Biochemist: The target is a response regulator from Sphingobacterium, possibly just one domain of it: MKNLIIILFGKNEEILHTLQRIITGTSGWQAVIQQDLSTCKKYLSSYPVDILLLSSGLSTLEETEIMDHLSYLDHPIGLIKHYGGGSGLLKNEIYSLFPDLIPSK

The starting binder is a nanobody, numbered sequentially along its chain: QVQLVESGGGLVQAGDSLRLSCAASGRGYNFQAMGWFRQAPGKERERVASINWGSGSPDYADSVKGRFTISRDNAKRTLYLQMNTLKPEDTAVYYCAALSYTGKPYWGQGTQVTVSS

Predicted complex (target, then binder):
């Protein structure tokens, strides 16, 4: 069983809370909602985050700055851009980054 | 401005080993993906090996599986290619490549590997 820490960065609260509920429905997966660029950067630098997920409502500047910030972390991190993929595709996107987490039958 | 610099190429005999290194300098030193490509004279550039973020799982061209190993040292921000059991058909210019988190590609200038019979 693998623990994942996923940051959900976006502006639409209803979408973010829906994604968070889907993620935390899997044992060992955690989702941290972030809506502010500065706070999101600080969290990424302070904790061992596995995935940054970009959700709707971000400006181009916010997207570019947070993606550029990933280059300066002390470890690589997964990036998912989940603007219009719907909640049903979220687990597939996570498994594409971490295929060894796919449950066996 | 990110620069990729390859080293470790040279002239060796068939059956020998070489280890290529690729160092990243400047800003943006974590990449979404990195890899090695090669180009022999008169041929198209081909992917040799790549390593994706997150999982760290390597992927290899069929022609090098079992002989080449790609690895990454995050602390030194260096990508390696260990090339064992070299064959004359491995003769090429080897390029380090990277893909940034914003999707921008970066290429090194290449290092020559020549494998003689």
């Amino acid at each position: 069983m693998k623990n994942l820490i996923i940051i959900l960065f976006g502006k639409n609260e209803e979408i973010l809370h829906t994604l968070q509920r889907i993620i935390t429905g899997t044992s060992g997966w955690q989702a941290v909602i972030q809506q502010d660029l500065s706070t999101c950067k600080k969290y990424l630098s302070s904790y061992p985050v596995d995935i940054l997920l970009l959700s709707s409502g971000l400006s181009t500047l916010e997207e570019t700055e947070i993606m550029d910030h990933l280059s300066y972390l002390d470890h690589p991190i997964g990036l998912i851009k989940h603007y219009g993929g719907g909640s049903g595709l979220l687990k597939n996107e996570i498994y594409s980054l971490f295929p060894d987490l796919i449950p066996s039958k | 401005q990110v620069q990729l610099v390859e080293s470790g190429g040279g002239l060796v005999q068939a059956g020998d080993s070489l280890r290529l290194s690729c160092a990243a300098s400047g800003r943006g030193y974590n990449f979404q993906a990195m890899g090695w490509f090669r180009q022999a004279p008169g041929k198209e550039r081909e992917r040799v090996a790549s390593i994706n973020w997150g999982s760290g799982s390597p992927d290899y061209a069929d022609s090098v599986k079992g002989r080449f190993t790609i690895s990454r040292d995050n602390a030194k921000r260096t990508l390696y290619l260990q090339m064992n059991t070299l064959k004359p058909e491995d003769t090429a210019v080897y390029y380090c490549a990277a893909l940034s988190y914003t999707g921008k590609p970066y290429w090194g200038q290449g290092t020559q590997v020549t494998v003689s019979s």

How does it sit?

Structural biologist: These structures and binding effects are computed estimates, not measurements. In the binder's CDR1, Tyr29 and Asn30 form backbone hydrogen bonds with target Ser71, and Asn30 also bonds to the backbone of target Leu73. In CDR3, Tyr101 lies against target Met67, Leu70, Ser71, Ile77 and Leu79, hydrogen-bonding to the Ile77 backbone, while Thr102 touches Met67. Framework Asn74 meets target Pro76. This is our baseline until a candidate improves on it.

Biochemist: One candidate changes tyrosine 29 to tryptophan and tryptophan 53 to leucine. Tyr29 bonds to target Ser71, and Trp53, in CDR2, grazes target Pro76. Is binding lost?

Structural biologist: Yes, predicted binding declines sharply. No reliable complex emerges, so there are no new contacts to explain why.

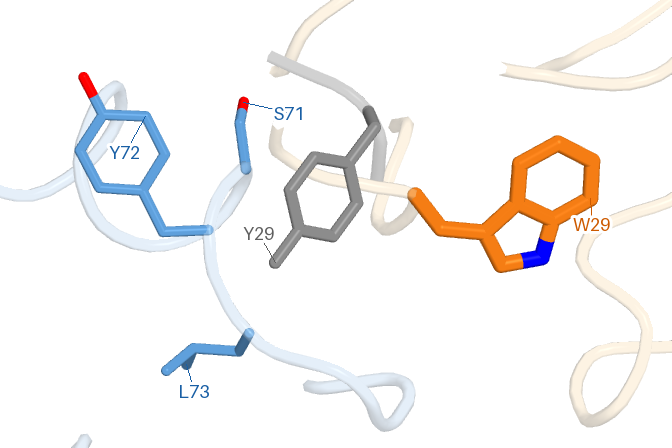
Tyrosine 29 to tryptophan near target Ser71, Tyr72 and Leu73, with the old side chain gray, the new one orange and target residues blue. Each close-up shows one of several predicted models, with close polar atoms joined by dashes; the text follows the consensus of the predictions, so the two can differ.

Biochemist: Take asparagine 30 to proline, tryptophan 53 to tyrosine and serine 55 to aspartate. Asn30 bonds to target Ser71 and Leu73, Trp53 skims Pro76, and Ser55 brushes Leu97 and Phe98. How is recognition affected?

Structural biologist: Predicted recognition suffers badly, and the binder's placement is uncertain. Proline lacks both a backbone NH and asparagine's amide, so it may disrupt CDR1's hydrogen bonding.

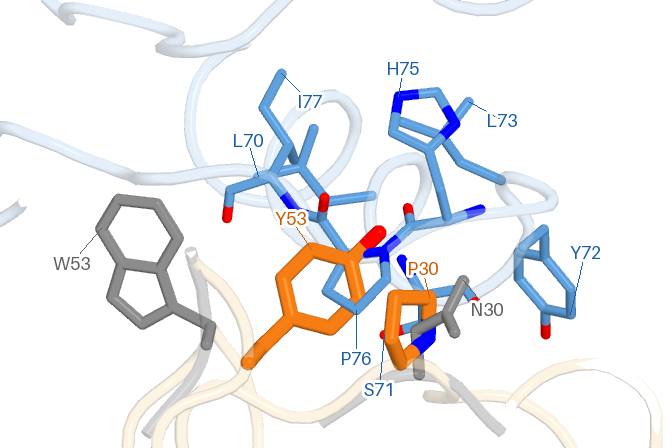
Asparagine 30 to proline and tryptophan 53 to tyrosine, overlaid near target Ser71, Leu73 and Pro76.

Biochemist: Tell me what arginine 27 to leucine, tyrosine 29 to serine and tyrosine 101 to methionine do to affinity. Arg27 just reaches target Tyr72, Tyr29 bonds to Ser71, and Tyr101 covers the patch around Leu70.

Structural biologist: They lower predicted affinity greatly, leaving no credible arrangement. Methionine is hydrophobic but cannot supply tyrosine's hydroxyl, which may contribute.

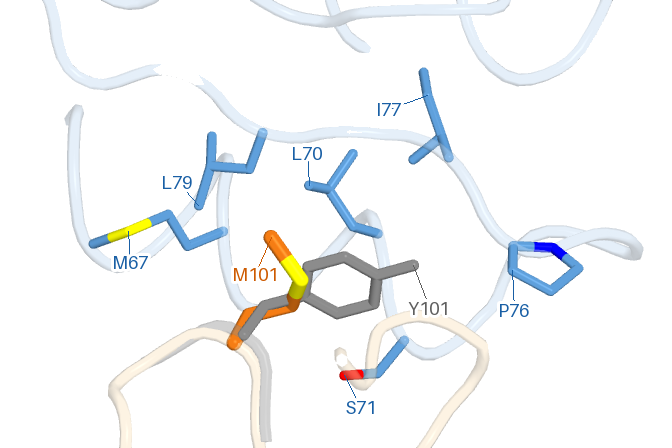
Tyrosine 101 to methionine, overlaid near target Met67, Leu70 and Ile77.

Biochemist: Do tyrosine 29 to aspartate, glycine 54 to tyrosine and tyrosine 101 to arginine improve binding? The tyrosines meet target Ser71, and Gly54 grazes target Phe98.

Structural biologist: No, modelled binding is far worse, without a dependable fit. Arginine at 101 would bring charge to a largely hydrophobic patch, a plausible cost.

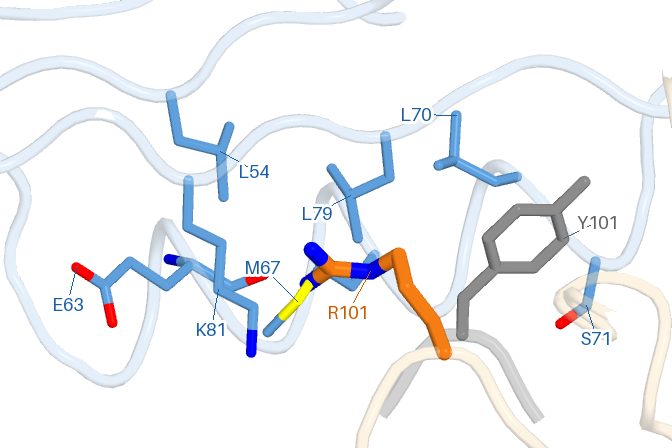
Tyrosine 101 to arginine, overlaid near target Met67, Leu70 and Leu79.

Biochemist: I'm tempted to drop glycine 54 to arginine with tyrosine 101 to arginine, at those same contacts. Would I miss a better binder?

Structural biologist: No, drop it; predicted binding falls steeply and the placement stays unresolved. Tyr29 is intact here, so suspicion falls on the arginines, both facing nonpolar surface.

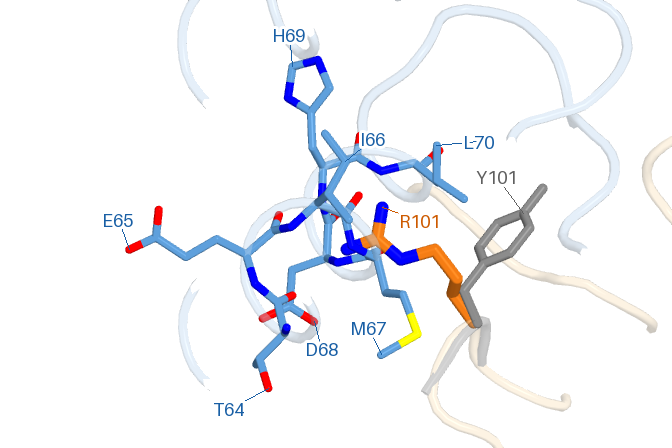
Tyrosine 101 to arginine, overlaid near target Met67, Asp68 and Leu70.

Biochemist: Is tyrosine 29 to phenylalanine with tyrosine 101 to isoleucine better, worse or the same? These occupy target Ser71 and the Leu70 patch.

Structural biologist: Much worse in the prediction, with no convincing complex. Since the change at 29 is mild, I suspect isoleucine is too short to replace Tyr101.

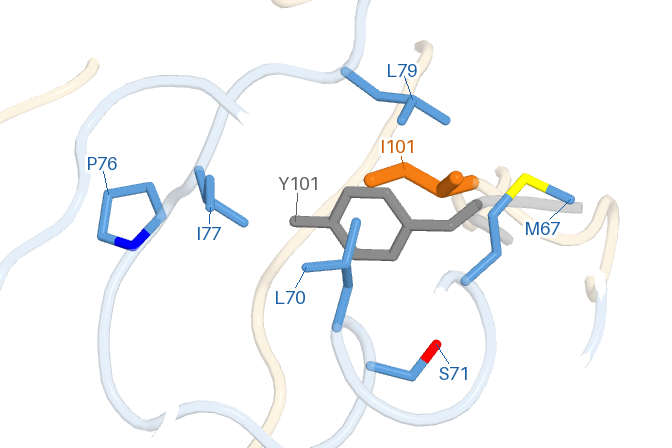
Tyrosine 101 to isoleucine near target Met67, Leu70 and Leu79.

Biochemist: Is binding lost with arginine 27 to tryptophan, asparagine 30 to histidine and tyrosine 101 to methionine? Their present partners include target Tyr72, Ser71 and Ile77, respectively.

Structural biologist: Yes, computed binding drops heavily, and no trustworthy orientation appears. Two hydrogen-bonding side chains change together, so either could be responsible.

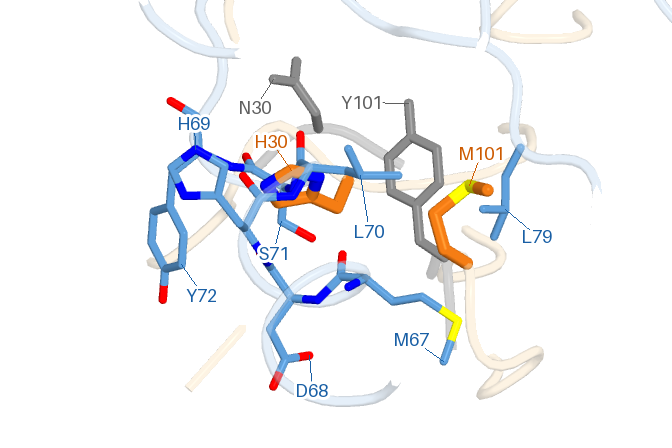
Asparagine 30 to histidine and tyrosine 101 to methionine, overlaid near target Leu70, Ser71 and Leu79.

Biochemist: How do glycine 28 to threonine and serine 55 to proline affect recognition? Gly28 lightly touches target Ser71 and Tyr72, and Ser55 target Leu97 and Phe98.

Structural biologist: Predicted recognition improves, making this the baseline. Thr28 keeps the same light contacts, and Pro55 only brushes Leu97. The binder shifts, and Tyr29 rests against Ser71 instead of bonding to it. Both substitutions could stiffen their loops, but the contacts don't explain the gain.

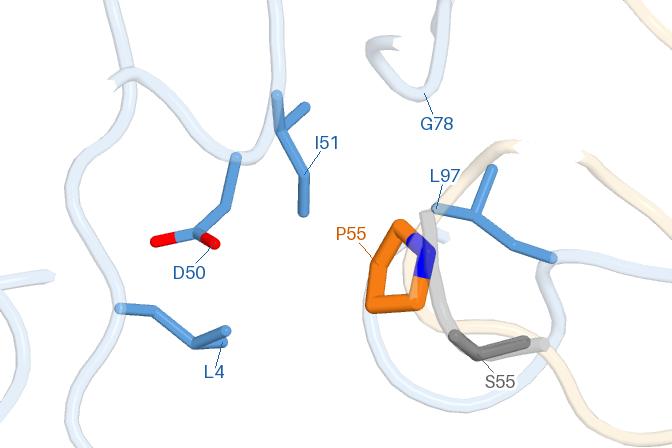
Serine 55 to proline, overlaid near target Gly78 and Leu97.

Biochemist: What do tyrosine 29 to phenylalanine, glycine 54 to phenylalanine and threonine 102 to serine do to affinity? Tyr29 leans on target Ser71 and Tyr72, Gly54 has no steady partner, and Thr102 touches target Met67 and Asp68.

Structural biologist: They raise predicted affinity, and all three enter the baseline. The binder shifts again. Phe29 keeps its partners, Phe54 nestles among target Pro76, Ile77, Gly78, Leu97 and Phe98, and Ser102 hydrogen-bonds to Asp68. Pro55 now reaches target Pro99. Burying a ring in that hydrophobic patch probably helps, though the credit can't be divided.

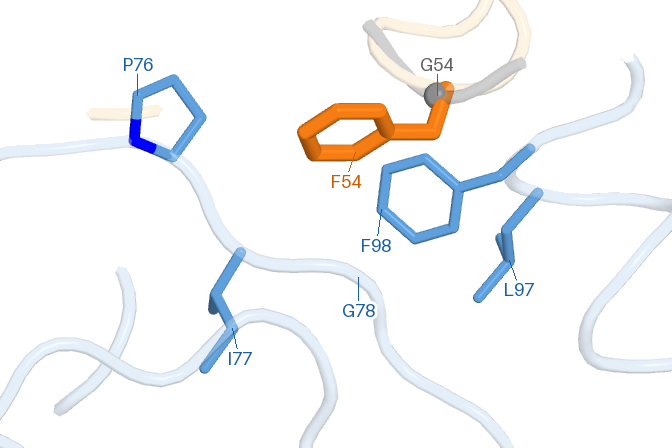
Glycine 54 to phenylalanine, overlaid near target Pro76, Leu97 and Phe98.

Biochemist: Do proline 55 to serine, proline 58 to threonine and leucine 99 to threonine improve binding? Only Pro55 has a steady contact, with target Pro99.

Structural biologist: No, expected binding is far worse. Ser55 meets target Leu97, Trp53 leaves target Pro76, and Phe29 trades packing for a backbone bond with Ser71. Neither threonine holds the target, so they may disturb the loops indirectly.

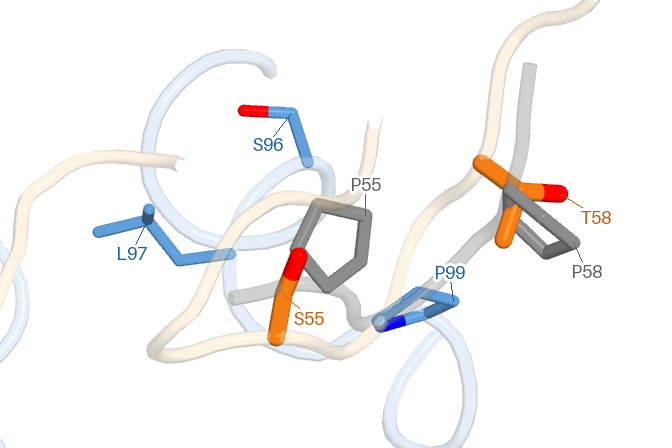
Proline 55 to serine and proline 58 to threonine, with target Leu97 and Pro99.

Biochemist: Would I miss a better binder by dropping glutamine 32 to asparagine, tryptophan 53 to glutamate and serine 102 to aspartate? Gln32 grazes target Leu79, Trp53 rests on Pro76, and Ser102 bonds to Asp68.

Structural biologist: No, predicted binding declines sharply, with no clear docking position. Asp102 might repel target Asp68, and glutamate is a poor match for Pro76.

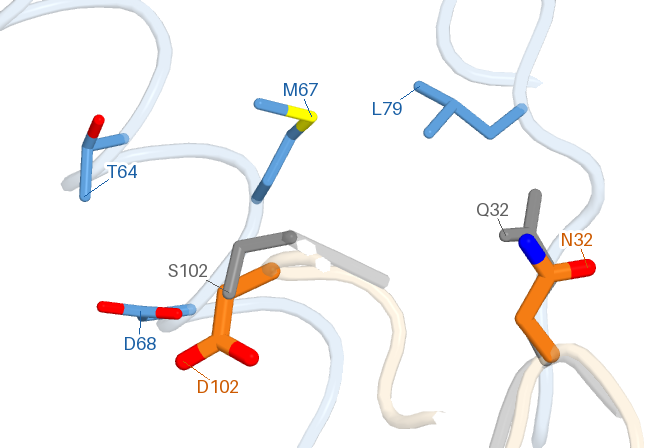
Serine 102 to aspartate and glutamine 32 to asparagine, overlaid near target Asp68 and Leu79.

Biochemist: Consider phenylalanine 29 to lysine, asparagine 30 to aspartate and serine 100 to tyrosine. All border target Ser71, Ser100 only faintly, and Asn30 now also bonds to the backbone of target Leu70, Leu73 and His75. Better, worse or the same?

Structural biologist: Far worse, as modelled, and the fit is undetermined. Aspartate cannot donate hydrogen bonds to backbone carbonyls as asparagine can, which may be part of it.

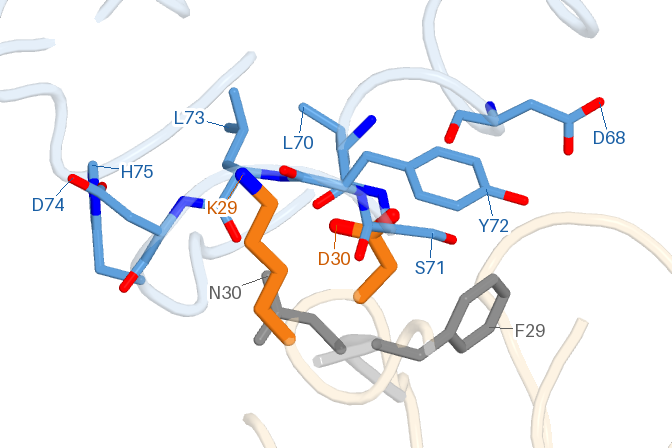
Asparagine 30 to aspartate and phenylalanine 29 to lysine, overlaid near target Ser71, Leu73 and His75.

Biochemist: Is binding lost with phenylalanine 54 to methionine and serine 102 to alanine? Phe54 fills the patch by target Phe98, and Ser102 bonds to target Asp68.

Structural biologist: Yes, predicted binding falls a long way. The binder moves: Met54 goes to target Lys2, Trp53 takes over target Ile77, Gly78 and Leu97, and Pro55 leaves Pro99. Ala102 merely skims target Met67. Losing both ring and hydroxyl probably outweighs Trp53's new contacts.

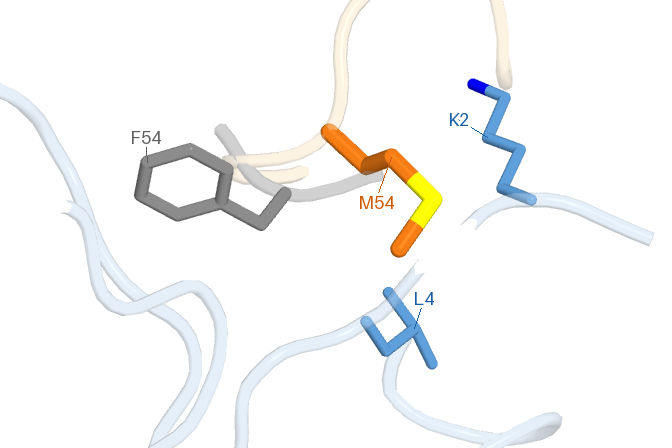
Phenylalanine 54 to methionine, overlaid near target Lys2 and Leu4.

Biochemist: How does recognition respond to phenylalanine 29 to tryptophan and phenylalanine 54 to histidine? The rings lie against target Ser71 and Tyr72, and the Phe98 patch, respectively.

Structural biologist: Computed recognition suffers greatly, with no reliable placement. Histidine may be too polar for that patch, and tryptophan, in a second unsuccessful candidate, may be too bulky at 29.

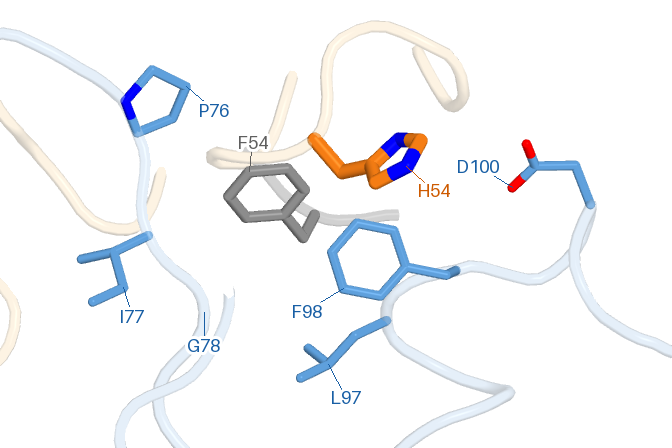
Phenylalanine 54 to histidine near target Pro76, Leu97 and Phe98.

Biochemist: Tell me what proline 55 to isoleucine and tyrosine 101 to asparagine do to affinity. Pro55 touches target Pro99, and Tyr101 spans the Leu70 patch.

Structural biologist: They lower expected affinity steeply, and no credible complex forms. Asparagine can hydrogen-bond but probably lacks the ring's reach and nonpolar surface.

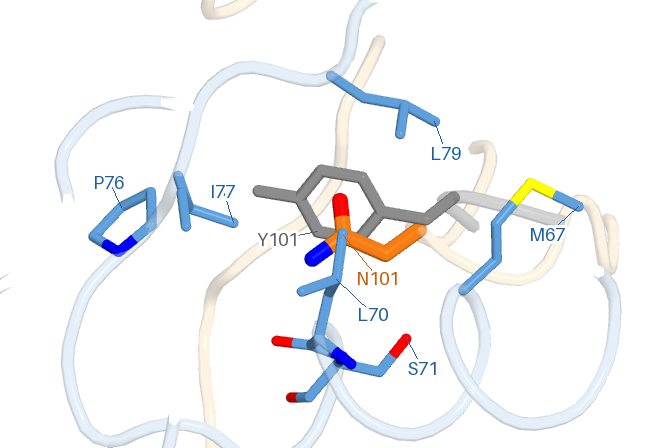
Tyrosine 101 to asparagine, overlaid near target Met67, Ile77 and Leu79.

Biochemist: Do phenylalanine 29 to tyrosine, asparagine 30 to arginine and serine 102 to valine improve binding? Phe29 meets target Ser71 and Tyr72, Asn30 the backbone from Leu70 to His75, and Ser102 Asp68.

Structural biologist: No, predicted binding is much worse. The binder shifts, with Tyr29 keeping the same partners. Arg30 bonds to target Ser71, Leu73 and Asp74 but loses Leu70 and His75, and Val102 touches Met67 and Asp68 without hydrogen-bonding. Those lost bonds may be the cost.

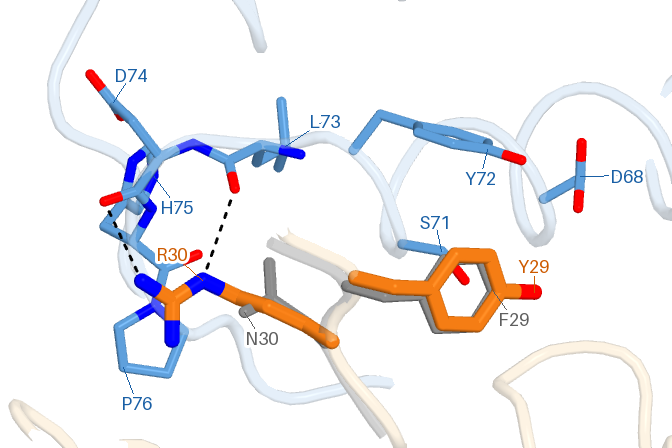
Asparagine 30 to arginine and phenylalanine 29 to tyrosine near target Ser71, Tyr72 and Asp74.

Biochemist: I'm tempted to drop glutamine 32 to aspartate with proline 55 to serine. Gln32 grazes target Leu79, and Pro55 touches target Pro99. Would I miss a better binder?

Structural biologist: Yes, keep it; predicted binding improves, and it becomes the baseline. Asp32 has no steady partner, Ser55 meets target Leu97, and Trp53 leaves Pro76. Phe29 exchanges its old packing for a backbone bond with target Ser71 and contact with Asp74, while Asn30 gains a bond to the Ile77 backbone. That rearrangement may explain the gain. It also suggests that the threonines at 58 and 99, rather than Ser55, caused the earlier decline.

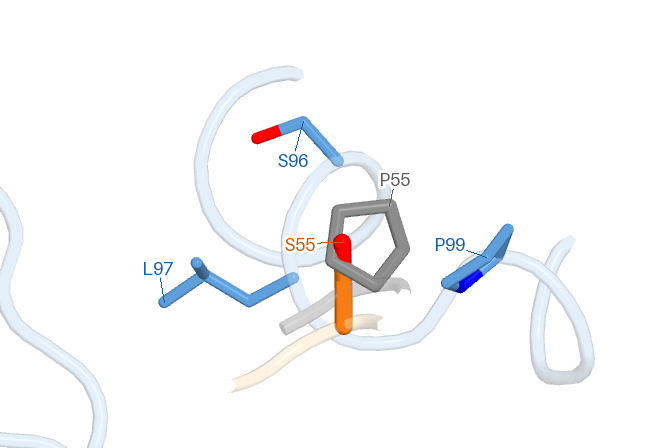
Proline 55 to serine near target Ser96, Leu97 and Pro99.

Biochemist: Is serine 55 to valine with serine 100 to tyrosine better, worse or the same? Ser55 contacts target Leu97, and Ser100 brushes target Ser71.

Structural biologist: Far worse in the prediction, with the orientation in doubt. Both candidates carrying Tyr100 fare badly, so that ring may crowd the interface.

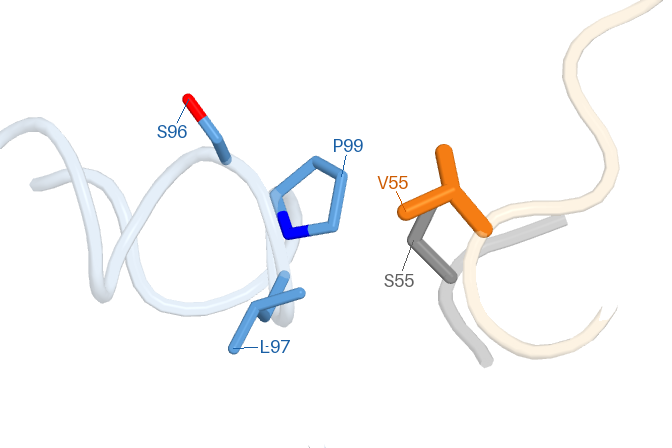
Serine 55 to valine near target Ser96, Leu97 and Pro99.

Biochemist: Is binding lost with phenylalanine 29 to isoleucine and serine 55 to proline? Phe29 bonds to target Ser71 and touches Asp74, and Ser55 meets Leu97.

Structural biologist: Yes, modelled binding declines sharply. Ile29 lies against target Ser71 and Tyr72, Pro55 returns to Pro99, and Asn30 and Trp53 regain Pro76, but Asn30 loses its Ile77 bond. Earlier baselines tolerate Pro55, so I suspect the missing ring at 29.

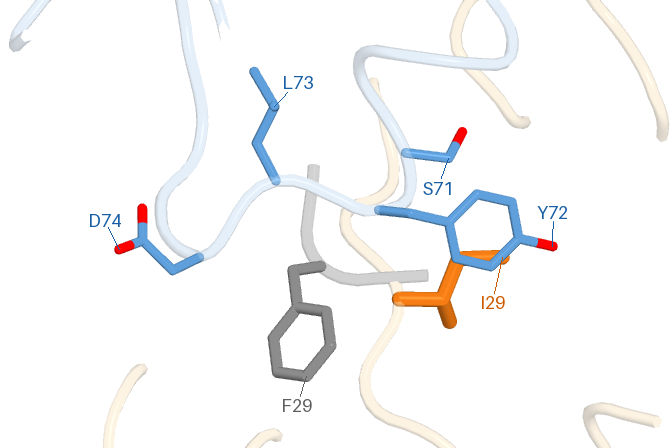
Phenylalanine 29 to isoleucine near target Ser71, Tyr72 and Asp74.

Biochemist: Which design is best overall?

Structural biologist: The one carrying Thr28, Phe29, Asp32, Phe54 and Ser102, with Ser55 restored. It has a confidently modelled interface and is predicted to bind far better than the start: QVQLVESGGGLVQAGDSLRLSCAASGRTFNFDAMGWFRQAPGKERERVASINWFSGSPDYADSVKGRFTISRDNAKRTLYLQMNTLKPEDTAVYYCAALSYSGKPYWGQGTQVTVSS

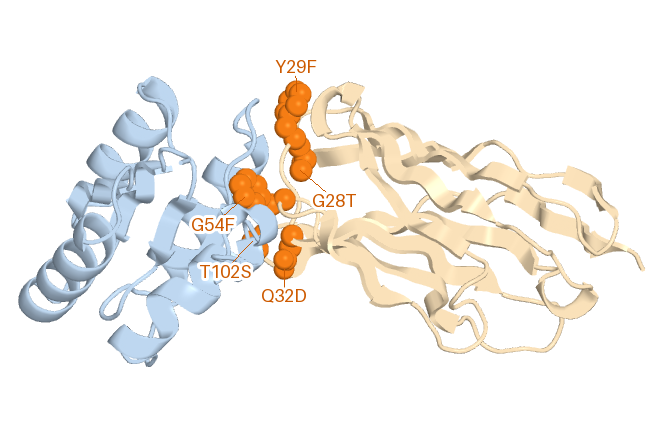
The final complex, with the target pale blue, the binder pale orange and side chains that differ from the start as orange spheres.

Biochemist: So what does this target want?

Structural biologist: The predictions favor two aromatic anchors on the binder: Tyr101 over target Met67, Leu70 and Leu79, bonding to the Ile77 backbone, and Phe54 among target Pro76, Ile77, Gly78, Leu97 and Phe98. They favor Asn30, whose compact amide suits the target backbone at Leu70, Leu73, His75 and Ile77, with phenylalanine or tyrosine beside it at 29. At 102 they favor a small hydroxyl side chain facing target Asp68, while 55 accepts serine or proline.

They argue against charged, smaller or non-aromatic replacements for the anchors, acids at 30 or 102, and extra bulk at 29 or 100. Because substitutions always come in groups here, each preference for a single position remains an inference.